Scientist: The target is a DUF2835 family protein from Nitrospirota: MPEVRVFLDISAQEFLAYYQGRADAVLARANDGRTVQFPARVLRPFLTRQGIVGEFLIRFDEQQKFVAIQRLHEEAPPSRTSETS

The starting nanobody, numbered sequentially along its chain, is: QVQLVESGGGLVQAGGSLRLSCAASGFIVSRYLSGWYRQAPGKQRELVAAIEASGSTNYADFVEGRFTISRGNAKNTVYLQMNSLSVEDTAVYYCATLVLVREGIAFRYWGQGTQVTVSS

The predicted pose of the binder on its target:
């Protein structure tokens, strides 16, 4: 199953404004340089006051349709390797 | 607020012409990739025509030279001139624009759609 890693840095205001304007898809440049498309709505569970920030793993099927997304790393202060929230 | 509003659809006899308009607000439409799509009953939405920020255009094969995509930058509007219409062109036509949020990230926005019905 094809997987890509993307880094996202979308402010809360940007996401809400674009989402409210009938946006249906995000196109993002993956870490390996590929451009991938996935539904904008799948990002909503990751929205915080800081927006949507971090690295994500996105899985697609063989027809390049979105299957799943998960956050790879929690955003944590530097030098705290064992802390969990 | 980003918004796209289509107009110009309606009922037309085969062989006739229509001009669709897609008025954009909240962004400068000429900076981004825009396109017209259509969806007939029971079918998947398909690309009809696209215009890039550069002004370069491309068309689906089924257009066969009958349609022209353009934009009016003073009116912040994208157009689709449709000539020689046939019954197979009956569909809801949607305008879409790919708007950059930041480097490497874009959102695709849609209008509400406008119905085109071609009678024989």
């Amino acid at each position: 199953m094809p997987e890509v890693r993307v880094f996202l840095d979308i402010s809360a205001q940007e996401f809400l404004a674009y989402y409210q304007g009938r946006a249906d898809a995000v196109l993002a440049r993956a870490n390996d340089g590929r451009t991938v498309q996935f539904p904008a709505r799948v990002l909503r569970p990751f929205l915080t006051r800081q927006g949507i920030v971090g690295e994500f793993l996105i899985r697609f099927d063989e027809q390049q349709k979105f299957v799943a997304i998960q956050r790879l790393h929690e955003e944590a202060p530097p030098s705290r390797t064992s802390e969990t929230s | 607020q980003v918004q796209l509003v289509e107009s110009g659809g309606g009922l037309v006899q085969a062989g006739g012409s229509l001009r669709l308009s897609c008025a954009a607000s909240g962004f400068i439409v000429s900076r981004y990739l825009s396109g017209w799509y259509r969806q007939a009953p029971g079918k998947q939405r398909e690309l009809v025509a696209a215009i890039e920020a550069s002004g370069s255009t491309n068309y689906a094969d089924f257009v066969e030279g009958r349609f022209t995509i353009s934009r009016g930058n003073a009116k912040n509007t994208v157009y689709l001139q449709m000539n020689s219409l046939s019954v197979e062109d009956t569909a809801v036509y949607y305008c879409a624009t790919l708007v950059l949020v930041r480097e490497g990230i874009a959102f695709r926005y849609w209008g509400q759609g406008t119905q085109v019905t071609v009678s024989s």

Colleague: All structures and binding outcomes here are computed predictions, not measurements.

Scientist: Is the binder's V101→N variant a weaker or stronger partner for the target?

Colleague: Weaker, the prediction suggests. V101, in CDR3, rests against target E14 and Y18, and with asparagine no reliable binding arrangement emerges. A polar amide probably suits that contact less well than a hydrocarbon side chain. The starting design remains our reference.

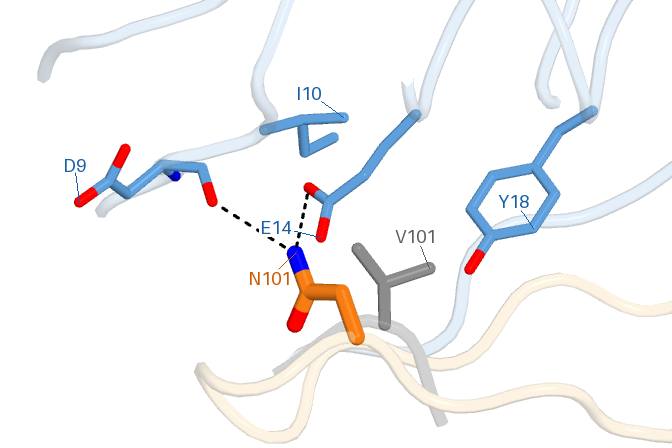
V101→N near target E14 and Y18, with the old side chain gray, the new one orange and target residues blue. Dashes in these pictures mark polar contacts in a single prediction; a bond that most other predictions lack is treated as absent in the text.

Scientist: What is the expected effect of G104→Y/R108→N on binding?

Colleague: It is expected to diminish binding. In the reference's CDR3, G104 makes a backbone hydrogen bond with target R29. R108 pairs backbones with target D24 and A25, forms a salt bridge with D24 and hydrogen-bonds to Q37. The variant cannot be placed with confidence, and either replacement could be responsible.

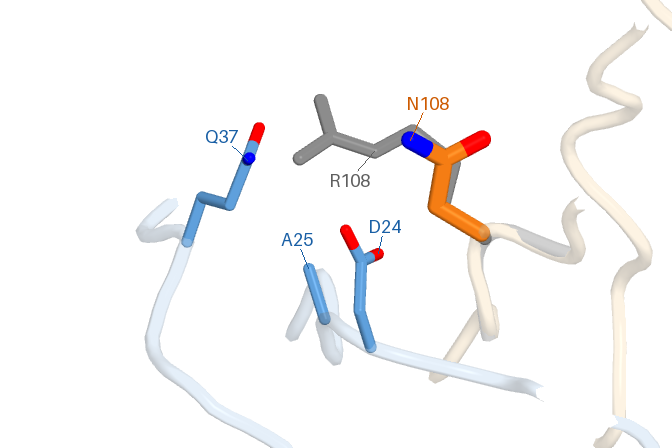
R108→N beside target D24, A25 and Q37.

Scientist: Does V101→L weaken the interaction?

Colleague: No, the predicted interaction tightens, and this becomes the reference. Leucine still touches target E14, though valine's contact with Y18 drops out here. Binder R102 and Y109 also lose some packing, and R108 loses its bond to target Q37. Those losses don't explain the gain, but the contrast with asparagine suggests that this position prefers an aliphatic side chain.

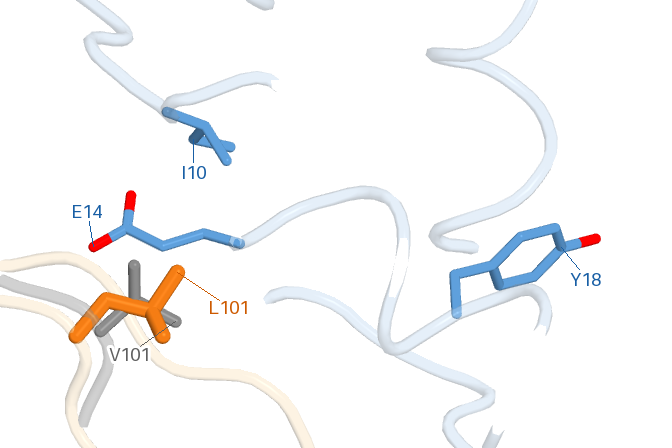
V101→L beside target I10, E14 and Y18.

Scientist: Does I105→L make a weaker or stronger partner?

Colleague: Stronger, by prediction, so it is carried forward. This CDR3 isoleucine lies against target L8 and I10, hydrophobic strand residues, while leucine keeps only I10. Moving the branch away from the backbone may ease the fit, though the contacts don't establish that.

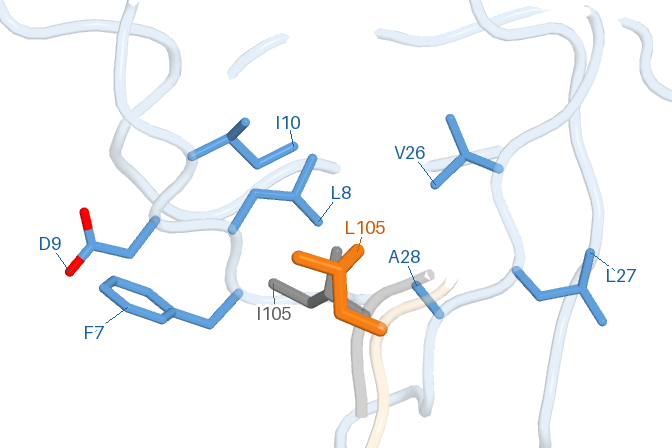
I105→L among target L8, I10 and V26.

Scientist: What should we expect from Y109→W?

Colleague: Much poorer predicted binding. Y109, at the end of CDR3, nestles against target Y18, G21 and A23. Tryptophan keeps G21 and A23 but trades Y18 for A17. Its larger ring system may fit badly where the target's helix gives way to a loop.

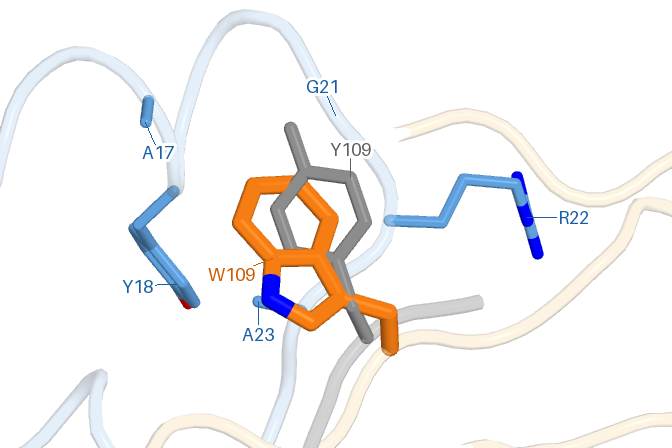
Y109→W near target A17, Y18, G21 and A23.

Scientist: Does R102→K/L105→A weaken the interaction?

Colleague: Yes, greatly in the prediction, which gives no dependable complex. In CDR3, R102 hydrogen-bonds to the backbone of target D9 and forms a salt bridge with E14, while L105 contacts target I10. Lysine keeps the charge without arginine's hydrogen-bonding geometry, and alanine removes hydrophobic bulk. Either loss could matter.

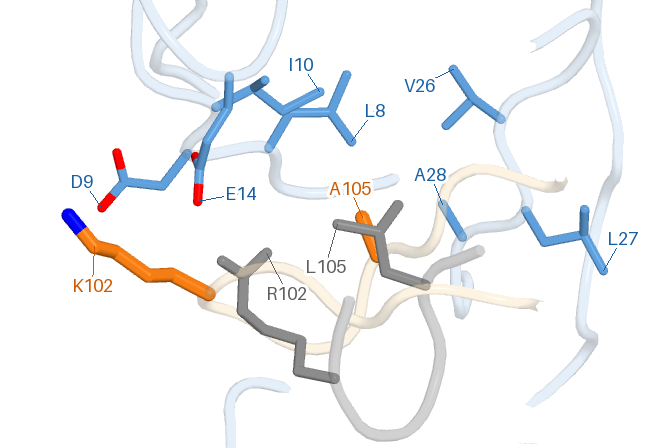
R102→K/L105→A near target D9, I10 and E14.

Scientist: Is R102→A/Y109→L a weaker or stronger partner?

Colleague: Far weaker, as modelled, and its position on the target is uncertain. Alanine cannot supply the salt bridge to target E14, and leucine replaces the ring that lay against target Y18, G21 and A23. The two costs can't be separated.

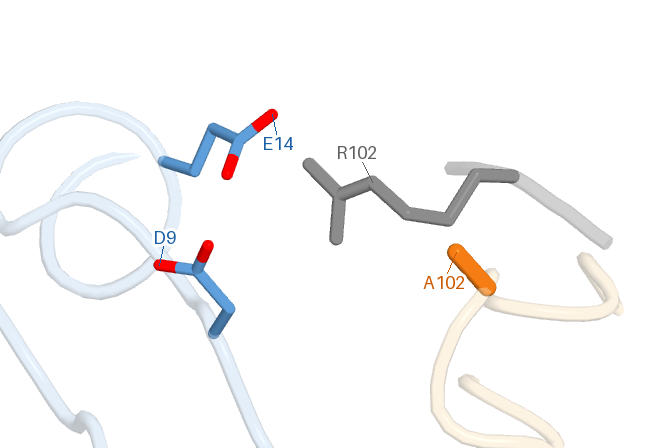
R102→A, laid onto the reference's pose, near target D9 and E14.

Scientist: What is the expected effect of R108→S/Y109→F?

Colleague: It is expected to diminish binding. Serine keeps the backbone pairing and adds a hydrogen bond to target A25, but gives up the D24 salt bridge. Phenylalanine retains tyrosine's packing and adds target R22. Meanwhile, the binder's framework W110 loses its hydrogen bonds to target R22 and D24. The lost polar interactions may outweigh the new contacts.

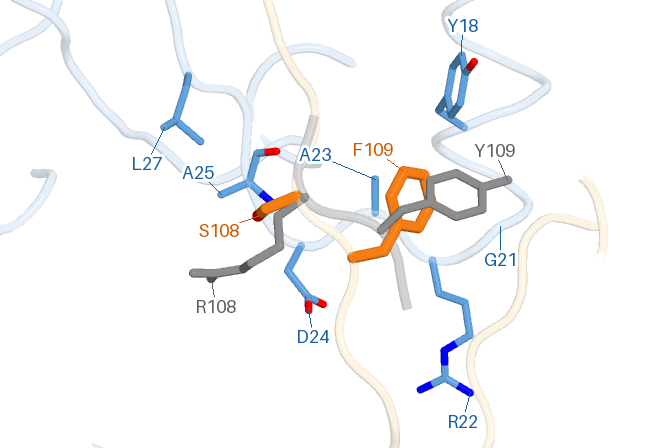
R108→S/Y109→F beside target Y18, R22, D24 and A25.

Scientist: Does V99→Y/L101→F weaken the interaction?

Colleague: Yes, the predicted interaction weakens sharply. In this comparison, the reference's CDR3 residues V99 and L101 both touch target Y18, and L101 also meets E14. The variant finds no convincing placement. Two aromatic rings may crowd that surface, though neither is tested alone.

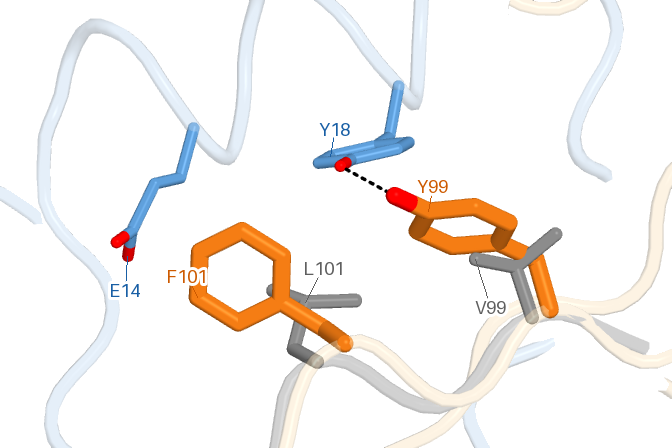
V99→Y/L101→F near target E14 and Y18.

Scientist: Does R108→N alone make a weaker or stronger partner?

Colleague: Much weaker, the prediction says. The backbone hydrogen bonds to target D24 and A25 survive, but the D24 salt bridge and the packing against A25 disappear. Backbone pairing seems insufficient without arginine's reach and charge.

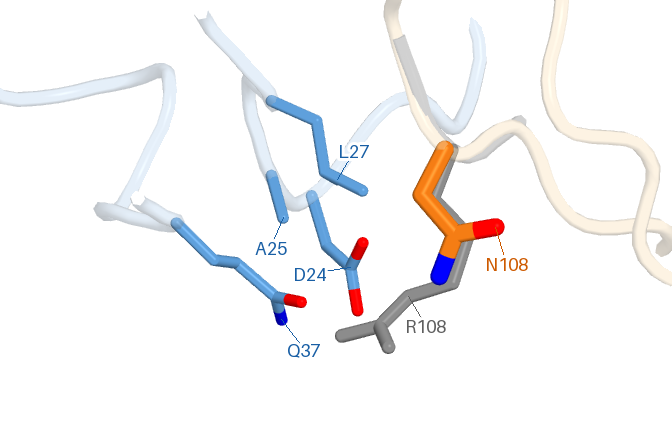
R108→N near target D24, A25, L27 and Q37.

Scientist: How is R108→F expected to affect binding?

Colleague: It is expected to diminish binding greatly. Phenylalanine keeps the backbone bonds and the contact with target A25, and even reaches L27, but it cannot pair with the acidic D24. Since asparagine also loses that salt bridge, the positive charge looks like the important feature.

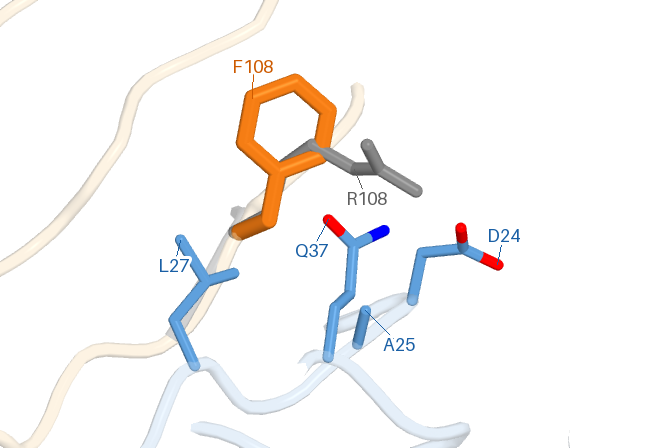
R108→F near target D24, A25 and L27.

Scientist: Does F107→M weaken the interaction?

Colleague: No, it is predicted to tighten, giving a new reference. In CDR3, F107 sits among target I10, F15, Y18, A23 and V26. Methionine keeps only F15 and A23, and binder Y109 loses touch with A23. A flexible side chain might settle more easily into this hydrophobic patch, but the contacts alone don't account for the gain.

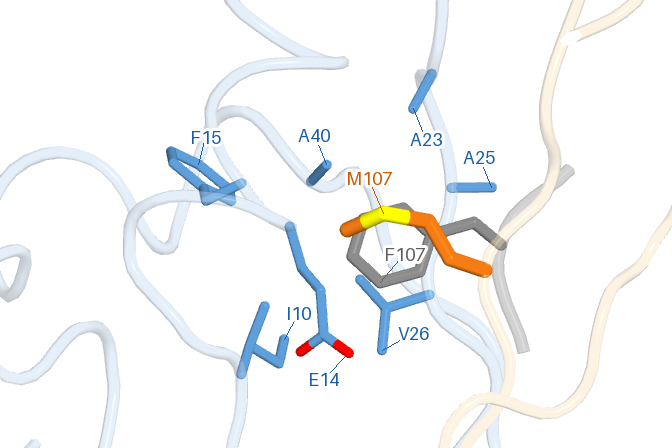
F107→M among target I10, F15, A23 and V26.

Scientist: Is Y32→N/E103→P a weaker or stronger partner?

Colleague: Stronger, as computed, and both replacements join the reference. Position 32, in CDR1, has no lasting target contact before or after. In CDR3, proline removes E103's salt bridge with target R29, while binder Y109 regains target A23. Proline may stiffen the loop in a useful shape, but neither replacement can be credited alone.

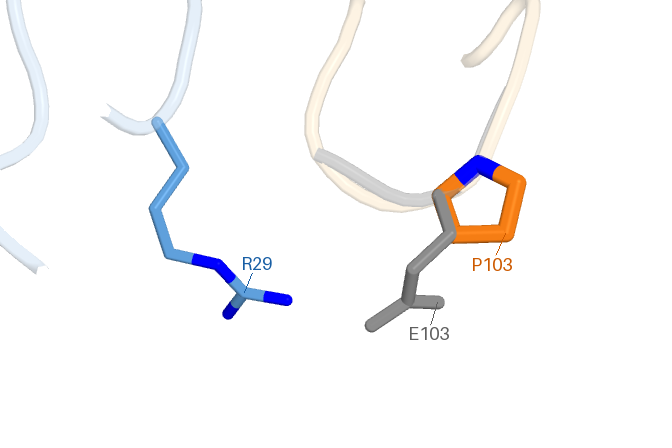
E103→P near target R29.

Scientist: What effect is expected from A53→P?

Colleague: It is expected to reduce binding. Neither residue at this CDR2 position stays in contact with the target, so the interface offers no explanation. Proline may constrain the binder's own backbone unfavorably.

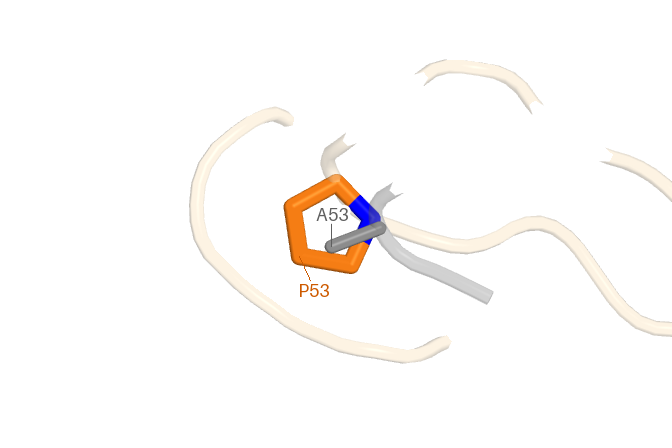
A53→P, with no target residue close enough to be drawn.

Scientist: Does A106→D/Y109→K weaken the interaction?

Colleague: Yes, severely in the prediction, leaving no trustworthy bound arrangement. In CDR3, A106 pairs backbones with target L27, and Y109 now rests against target A17 and A23. Placing charges beside these nonpolar residues is plausibly costly, though each replacement's share is unknown.

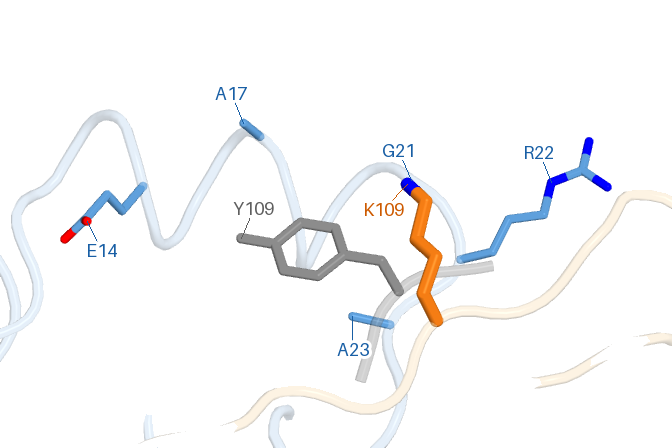
Y109→K near target A17, G21 and A23.

Scientist: Does L105→Y make a weaker or stronger partner?

Colleague: Weaker, the model suggests. In the current reference, L105 leans on target D9. Tyrosine reaches target L8, D9, I10 and A28 and hydrogen-bonds to the backbones of D9 and I10. These added contacts don't explain the decline, though accommodating the ring may strain the loop.

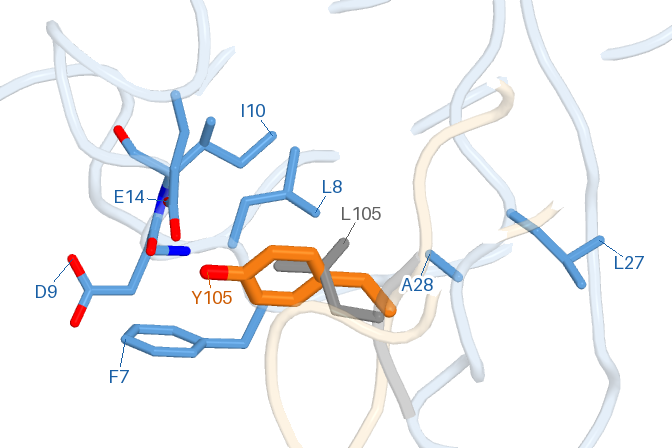
L105→Y among target L8, D9, I10 and A28.

Scientist: What is the expected effect of R31→E/L105→I?

Colleague: Essentially none is expected, so the reference stands. Position 31, in CDR1, makes no persistent target contact with either charge. Isoleucine keeps target D9 and adds L8 and I10, without a net benefit for the pair. Leucine's earlier advantage may depend on its surroundings or be offset by the other replacement.

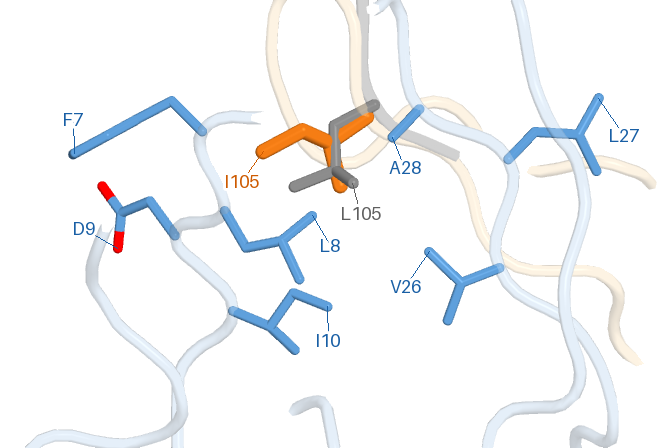
L105→I beside target L8, D9 and I10.

Scientist: Which design comes out best overall?

Colleague: The one carrying Y32→N/V101→L/E103→P/I105→L/F107→M. It is predicted to bind far better than the start, with a confidently modelled interface. Its sequence is: QVQLVESGGGLVQAGGSLRLSCAASGFIVSRNLSGWYRQAPGKQRELVAAIEASGSTNYADFVEGRFTISRGNAKNTVYLQMNSLSVEDTAVYYCATLVLLRPGLAMRYWGQGTQVTVSS

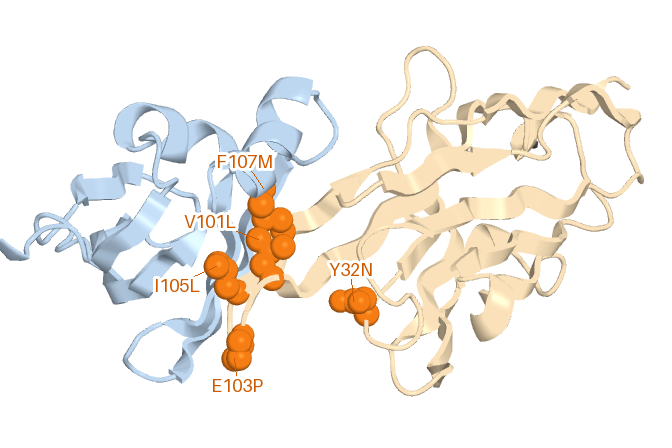
The final complex, with the target pale blue, the binder pale orange and side chains that differ from the start as orange spheres.

Scientist: What does this target want from a binder?

Colleague: The predictions favor a CDR3 that runs along the target's strand from D24 to R29, pairing backbones through binder G104, A106 and R108. Framework W110 extends that pairing to target R22. Arginines supply complementary charge: R108 meets target D24, and R102 meets target D9 and E14. The evidence is firmer for R108, since R102 is only ever replaced alongside another residue.

Around these, the predictions favor moderately sized hydrophobic side chains on the binder: leucine at 101, leucine or perhaps isoleucine at 105, and methionine at 107, although it holds no persistent contact in the final model. They also favor keeping tyrosine at 109. They argue against neutralizing 108, or placing asparagine at 101, tyrosine at 105, tryptophan at 109 or proline at 53. Extra contacts alone are a poor guide to predicted binding here.